Q: The target is the bacterial small ribosomal subunit protein bS16: MVVIRLARGGAKNRPFYNIVVTDSRNRRDGRFIERVGFYNPVAAEGSERIRLNSDRLAYWTGVGAQVSDAVAKLLKQQAA

The starting nanobody, numbered sequentially, is: EVQLVESGGGLVQAGGSLRLSCVASGIDVKYAFLAWYRQPPGNERDWVATIYSRTPVYADSVKGRFTVSRDNAKNTLYLQMNSLEPEDTATYYCWDVLDYIWGQGTLVTVSS

Structure prediction before any mutation:
Amino acid sequence: MVVIRLARGGAKNRPFYNIVVTDSRNRRDGRFIERVGFYNPVAAEGSERIRLNSDRLAYWTGVGAQVSDAVAKLLKQQAA
Amino acid sequence: EVQLVESGGGLVQAGGSLRLSCVASGIDVKYAFLAWYRQPPGNERDWVATIYSRTPVYADSVKGRFTVSRDNAKNTLYLQMNSLEPEDTATYYCWDVLDYIWGQGTLVTVSS
């Protein structure tokens, strides 16, 4: 099953998340099919906090990828 | 509560055109993550197109023939279908990707 989820990166106390398309059966961290954006909760003023590749999100969901609750929340916040 | 209502289906000759409507309530079509699917008789639902933000993405089988658009004032998503073929015969559904809400569907029949 293909899932769109957050993949944690960054340092302890400086979290950074890639938004990734992955196979939910894949148990190894860091393996994913495609990065479709990022979310940087500690972005400095004037720096991008969130970036979304809308075309790739549309494609992957169209072919059946599930959207994790965390990603769905970001997508709704960004649309507002 | 999100609700989606499709309309505009009917009988059309091969080569013809038809425009489907999906009227939304409970969400704002301008910002929504929406898709069109279709279910041919006796088959599974197939993806047709998805729109999130400004640019729709299409399945290969409909590229160049189908166009998605929105009318934000009417809170409506459209599917313009041109150069219709008998293989396009299906019940067409509007789908809210993030809320997992389907419309009731509208039947399109393309005669040869």

A: All structures and binding changes here are a model's predictions, not experimental observations.

Q: The binder's Tyr31, in CDR1, rests against target Ala79. Is p.Tyr31Phe expected to enhance or reduce affinity?

A: Neither is expected, so the starting design remains the baseline. Phenylalanine keeps the Ala79 contact, suggesting that the hydroxyl adds little.

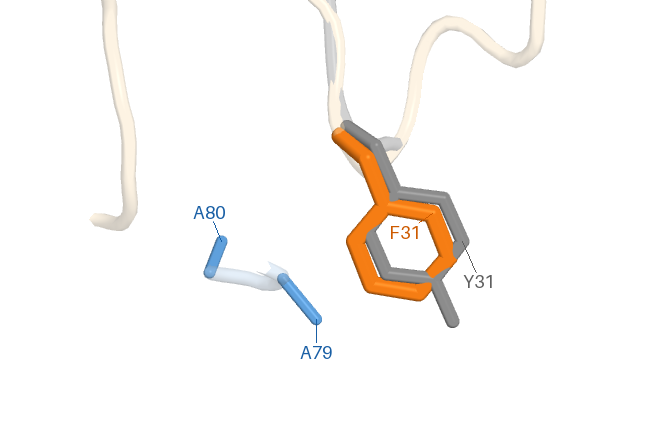
The p.Tyr31Phe change beside target Ala79 and Ala80, with the old side chain gray, the new one orange and target residues blue. Only one of the repeated predictions is pictured each time, with dashes for its possible hydrogen bonds; the description keeps to bonds found in a majority of the models.

Q: In CDR2, Ser53 grazes target Ser54, while Arg54 has no lasting contact. Is a variant with p.Ser53Arg and p.Arg54Glu a stronger binder than the baseline?

A: Yes, it is predicted to be stronger, and it becomes the baseline. Arg53 lies against target Ser54, while Glu54 finds no steady partner. The longer reach at 53 may help, but neither change can be credited alone.

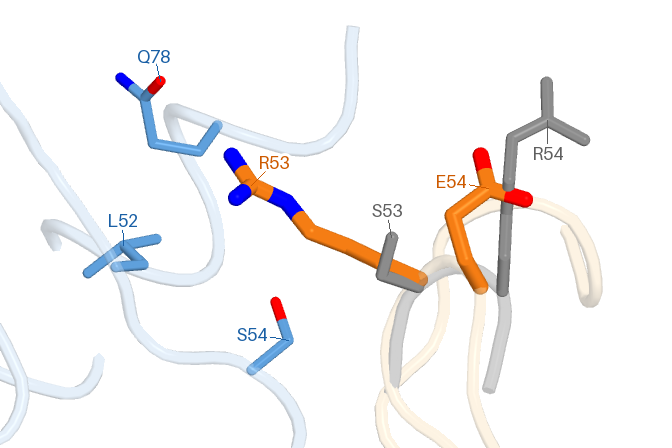
The p.Ser53Arg and p.Arg54Glu changes near target Leu52, Ser54 and Gln78.

Q: Asp99, in CDR3, forms a salt bridge with target Lys76. Could p.Asp99Tyr weaken the interaction?

A: Unlikely; it should strengthen it, and the change joins the baseline. Tyr99 packs against Lys76, though the binder's Tyr52 loses its hydrogen bond to the target's Leu75 backbone. A ring covering lysine's hydrocarbon stem may be worth more than an exposed charge pair.

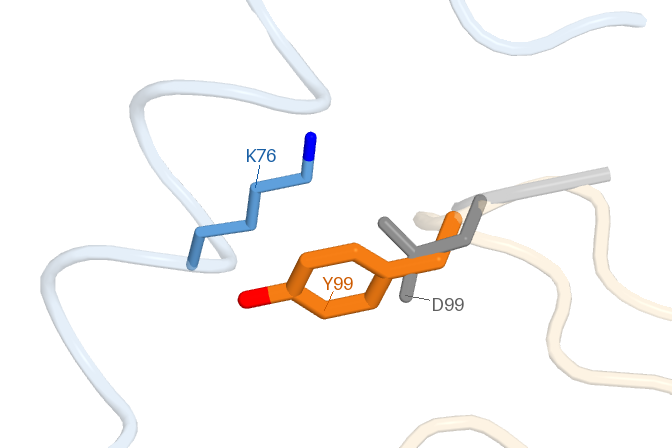
The p.Asp99Tyr change beside target Lys76.

Q: Val57, in CDR2, sits against target Asp55, Ala58 and Tyr59. Would swapping in p.Val57Leu be an upgrade for binding?

A: No, a large predicted downgrade. The model cannot place this variant reliably. Leucine's extra length may not fit against this helix.

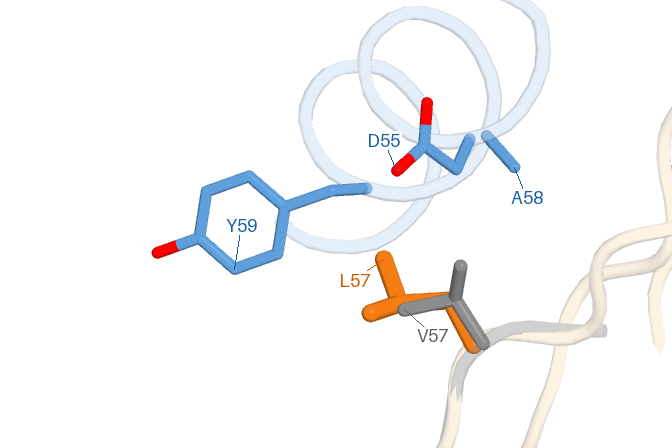
The p.Val57Leu variant laid onto the baseline's pose, near target Asp55, Ala58 and Tyr59.

Q: Tyr52 in CDR2 contacts target Leu52, Ser54 and Leu57, and Tyr100 in CDR3 hydrogen-bonds to the target's Val67 backbone. Would p.Tyr52Asp with p.Tyr100Asn be worth keeping?

A: No, predicted binding declines steeply, and no dependable pose emerges. Putting a charge beside the target's leucines is plausibly costly, but losing Tyr100 could also contribute.

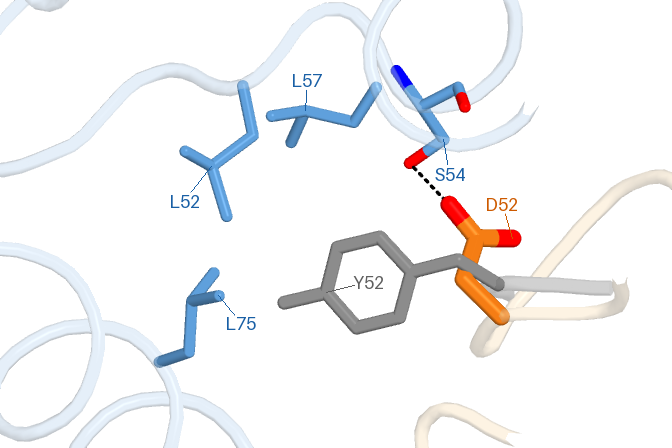
The p.Tyr52Asp change near target Leu52, Ser54, Leu57 and Leu75.

Q: In CDR3, Leu98 nestles against target Ala72, Leu75 and Lys76, and Tyr99 against Lys76. Does a variant with p.Leu98Tyr and p.Tyr99Arg show enhanced affinity?

A: No, its computed affinity is greatly diminished, and its placement is uncertain. Tyrosine may crowd the leucine's site, and arginine may repel Lys76; this variant cannot separate the two.

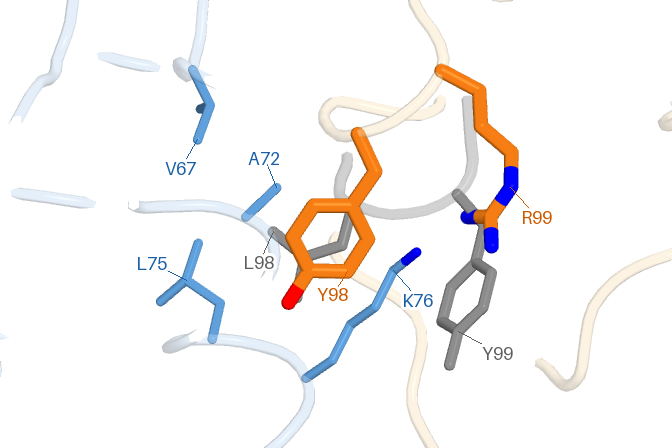
The p.Leu98Tyr and p.Tyr99Arg changes near target Val67, Ala72, Leu75 and Lys76.

Q: Is p.Leu98Arg, replacing the leucine that touches target Ala72, Leu75 and Lys76, expected to enhance or reduce affinity?

A: It is expected to reduce it sharply, with no trustworthy pose. A positive charge probably suits neither the nonpolar patch nor the adjoining lysine.

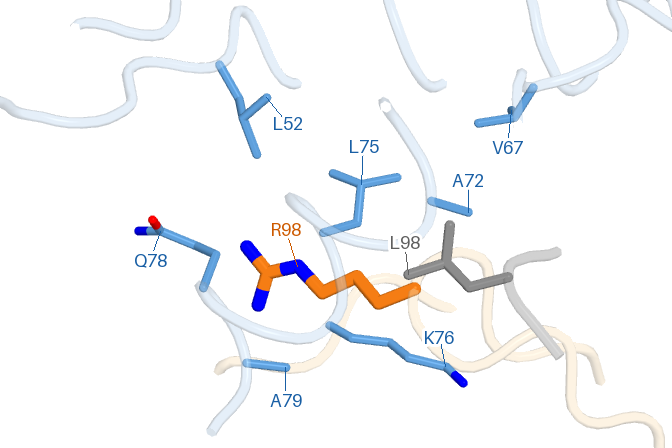
The p.Leu98Arg change among target Val67, Ala72, Leu75 and Lys76.

Q: The binder's Tyr52 lies on target Leu52, Ser54 and Leu57. Is the p.Tyr52Met variant a stronger binder than the baseline?

A: No, it is predicted to be much weaker. Methionine reaches the same residues, and framework Tyr37 gains a hydrogen bond to the target's Gly62 backbone, so the contacts don't explain the drop. Perhaps a broad, rigid ring fills this site better than a flexible chain.

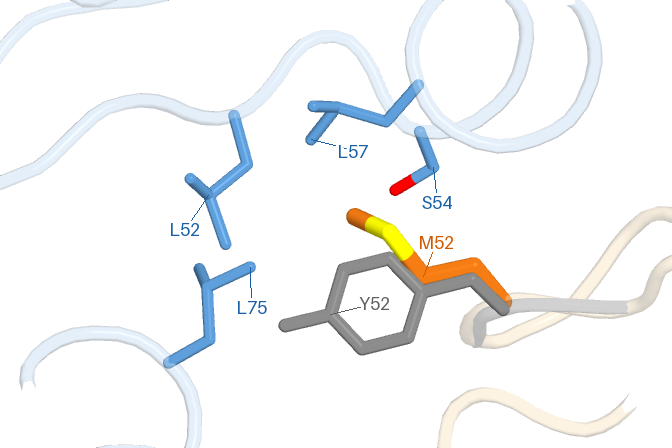
The p.Tyr52Met change near target Leu52, Ser54, Leu57 and Leu75.

Q: Could p.Tyr99Thr, replacing the ring that leans on target Lys76, weaken the interaction?

A: Yes, it likely weakens it considerably. Thr99 has no stable target contact, although the binder's Tyr52 regains its bond to the target's Leu75 backbone. Threonine seems too short to engage the lysine.

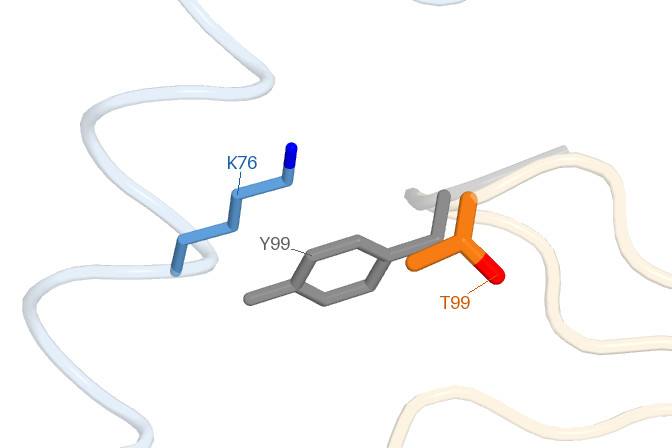
The p.Tyr99Thr change beside target Lys76.

Q: Thr50, in CDR2, touches target Ala58. Suppose someone swapped in p.Thr50Ile. Would that be an upgrade?

A: No, a major downgrade in the model. Isoleucine adds target Thr61 and Gly62 to the Ala58 contact, but framework Trp47 loses target Val63. The added bulk may wedge the surfaces apart.

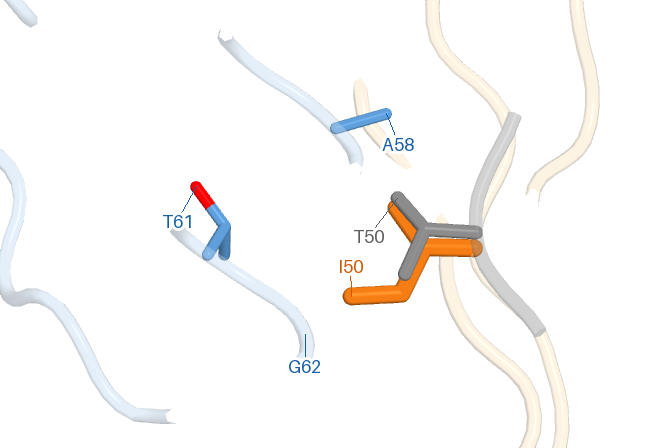
The p.Thr50Ile change near target Ala58, Thr61 and Gly62.

Q: If p.Leu98Tyr alone were adopted, at the site facing target Ala72, Leu75 and Lys76, would it be worth keeping?

A: No, modelled binding falls heavily even without the accompanying arginine. Tyrosine keeps those neighbours, and the binder's Tyr31, Tyr37 and Trp47 gain contacts. However, Tyr52, Arg53 and Tyr99 lose target Leu57, Ser54 and Lys76, respectively, suggesting that the bigger ring shifts the whole binder.

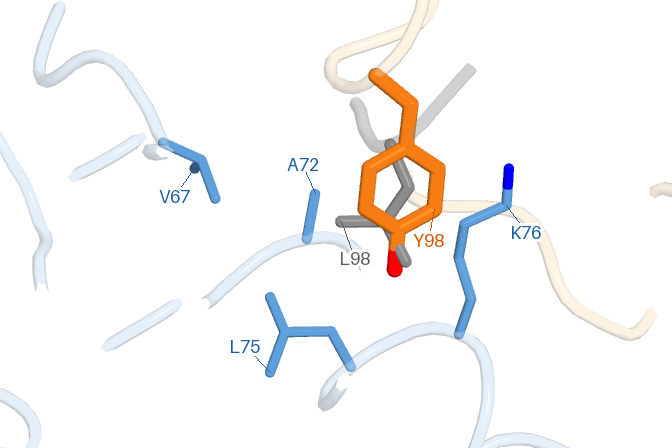
The p.Leu98Tyr change near target Val67, Ala72, Leu75 and Lys76.

Q: Val97, in CDR3, meets target Thr61. Does the p.Val97Ile variant show enhanced affinity over the baseline?

A: No, predicted affinity is greatly diminished. Isoleucine still meets Thr61, so the contacts offer no explanation; there may be no room for another carbon.

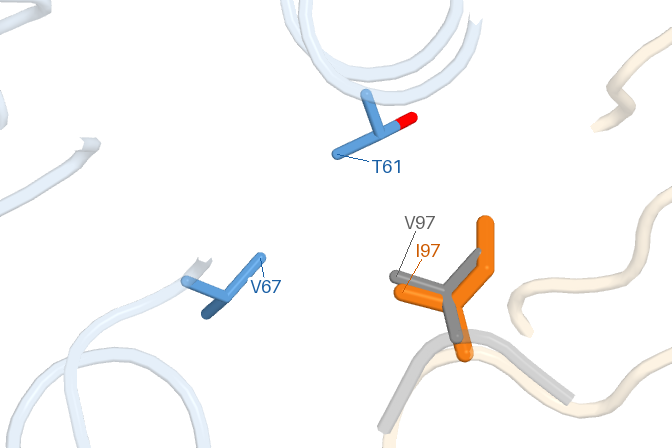
The p.Val97Ile change near target Thr61 and Val67.

Q: Is p.Leu98Met, again at the site against target Ala72, Leu75 and Lys76, expected to enhance or reduce affinity?

A: A large reduction is expected. Methionine holds Leu75 and Lys76 but misses Ala72. Since tyrosine and arginine also fare poorly, the site appears to need leucine's branched shape as well as its hydrophobicity.

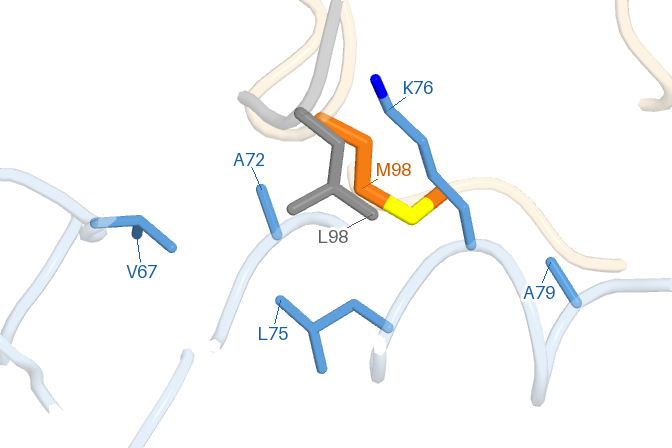
The p.Leu98Met change near target Val67, Ala72, Leu75 and Lys76.

Q: Tyr100 hydrogen-bonds to the target's Val67 backbone. Is the p.Tyr100Arg variant a stronger binder than the baseline?

A: Yes, stronger by prediction, and it becomes the baseline. Arginine keeps a bond to that backbone and adds a salt bridge with target Asp69. The gain probably comes from pairing with the acid while preserving the existing interaction.

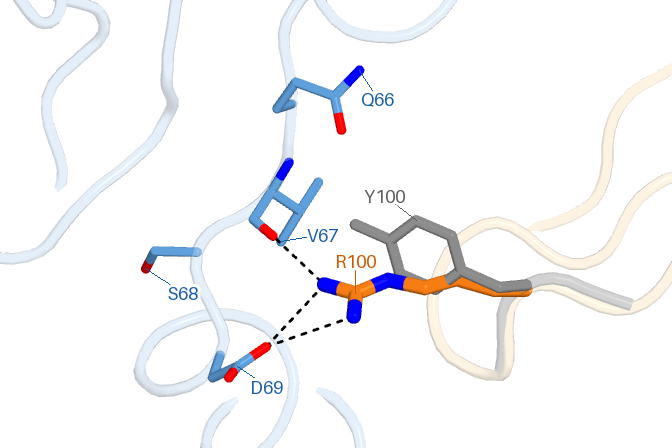
The p.Tyr100Arg change near target Gln66, Val67, Ser68 and Asp69.

Q: The binder's Tyr52 now covers target Leu52, Ser54, Leu57 and Leu75. Could p.Tyr52Pro weaken the interaction?

A: Yes, it likely weakens it severely. Proline touches only target Ser54 and Ala58. The binder's Tyr37 and Arg53 gain hydrogen bonds to the target backbone, but Phe33, Trp47 and Arg53 lose packing contacts. Uncovering the leucines is the probable cost, and proline may also distort CDR2.

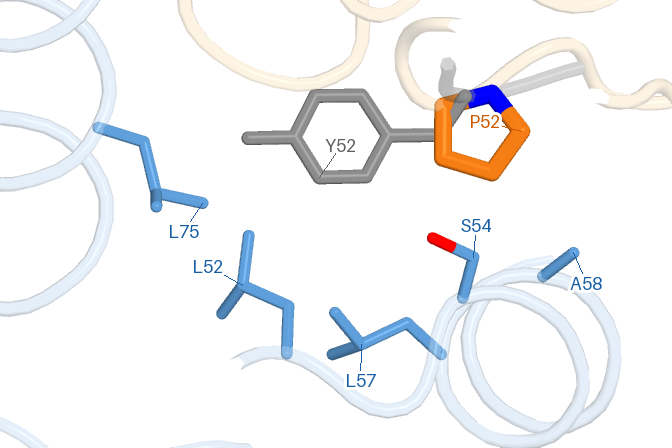
The p.Tyr52Pro change near target Leu52, Ser54, Leu57, Ala58 and Leu75.

Q: Would swapping in p.Thr50Trp, where threonine touches target Ala58, be an upgrade?

A: No, a large predicted downgrade, with no reliable docking arrangement. Together with the isoleucine result, this suggests little spare room against the helix.

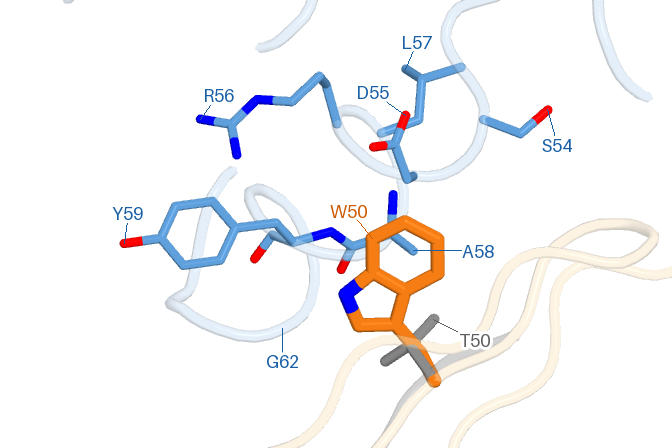
The p.Thr50Trp variant laid onto the baseline's pose, near target Asp55, Ala58, Tyr59 and Gly62.

Q: If p.Tyr99Asn were adopted, replacing the ring against target Lys76, would it be worth keeping?

A: Not especially; predicted binding barely changes, and the baseline keeps tyrosine. Asparagine hydrogen-bonds to Lys76, which apparently substitutes for the ring's packing, whereas threonine fails to engage it. The contacts don't show why the original aspartate does less well than tyrosine.

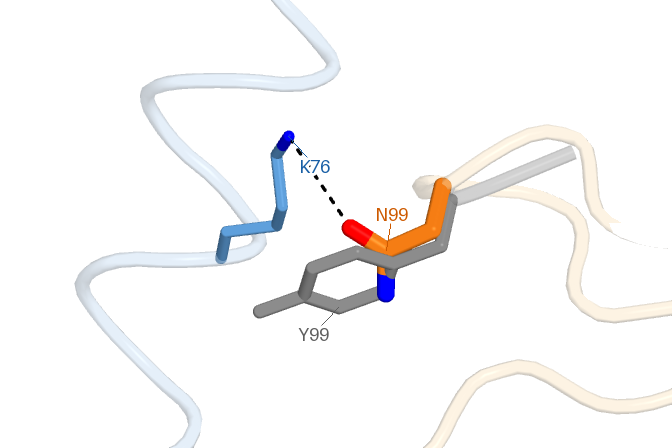
The p.Tyr99Asn change beside target Lys76.

Q: The binder's Val57 rests on target Asp55, Ala58 and Tyr59. Does the p.Val57Asn variant show enhanced affinity?

A: No, computed affinity is much diminished. Asparagine bonds to the Asp55 backbone and keeps Ala58 and Tyr59, while the binder's Thr55 picks up target Ser54 and Asp55. But Trp47 loses target Val63, and Val97 loses target Thr61. As with leucine, departing from valine's compact shape may unseat the binder.

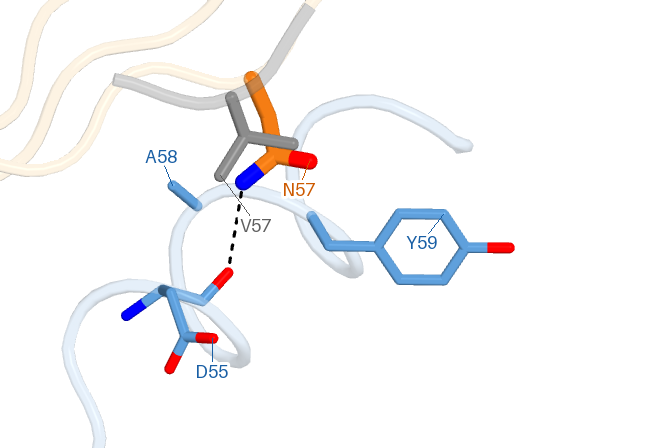
The p.Val57Asn change near target Asp55, Ala58 and Tyr59.

Q: Tyr31 touches target Ala79, and Tyr52 spans target Leu52, Ser54, Leu57 and Leu75. Is p.Tyr31Phe with p.Tyr52Asp expected to enhance or reduce affinity?

A: It is expected to reduce it greatly. Phe31 keeps Ala79. Asp52 hydrogen-bonds to target Ser54 but leaves the leucines, and Arg53 loses its Ser54 contact. Aspartate is the likelier cause, since p.Tyr31Phe alone is neutral in the starting design, though this variant doesn't isolate it.

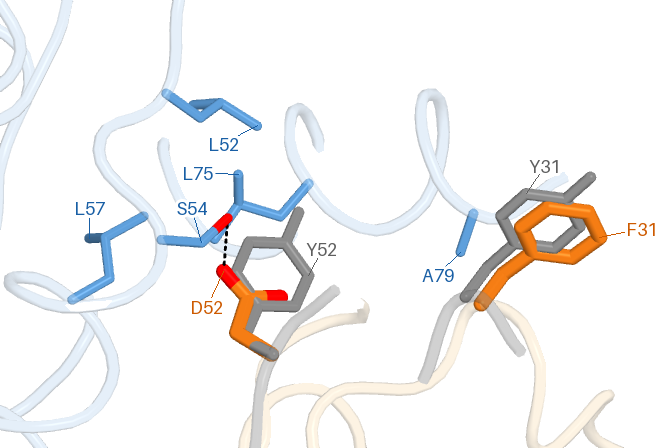
The p.Tyr31Phe and p.Tyr52Asp changes near target Leu52, Ser54, Leu57, Leu75 and Ala79.

Q: Which design comes out best overall?

A: The one carrying p.Ser53Arg, p.Arg54Glu, p.Asp99Tyr and p.Tyr100Arg. It is predicted to bind far better than the start, with a confidently modelled interface: EVQLVESGGGLVQAGGSLRLSCVASGIDVKYAFLAWYRQPPGNERDWVATIYRETPVYADSVKGRFTVSRDNAKNTLYLQMNSLEPEDTATYYCWDVLYRIWGQGTLVTVSS

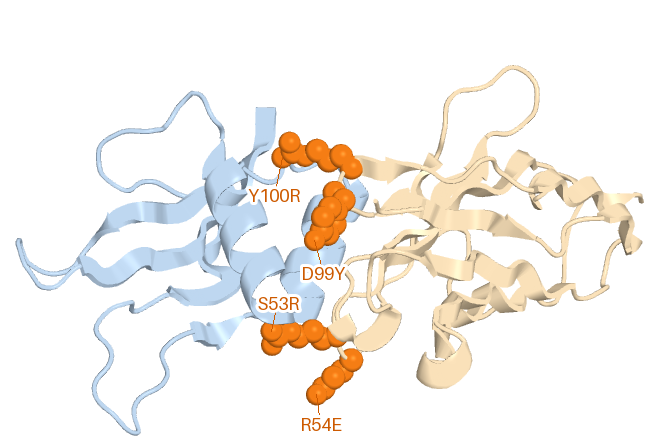
The whole final complex, with the target pale blue, the binder pale orange and side chains that differ from the start as orange spheres.

Q: What does this target want from a binder?

A: The predictions favor a closely fitted, mostly nonpolar core. That means tyrosine at binder position 52 over target Leu52, Leu57 and Leu75, and leucine at 98 against target Ala72, Leu75 and Lys76. The binder's Thr50, Val57 and Val97 suit the helix bearing target Ala58 and Thr61, apparently because they are compact. Phe33 and Trp47 also cover that helix, though neither is varied.

Around this core, the predictions favor arginine at 100 for target Val67 and Asp69, tyrosine or asparagine at 99 for target Lys76, and the Arg53–Glu54 pair taken together. Either tyrosine or phenylalanine serves at 31.

They disfavor extra bulk at 50, 57 or 97, asparagine at 57, threonine at 99, and every replacement tried at 52 or 98. A new contact or hydrogen bond is not enough when the core's fit appears to suffer.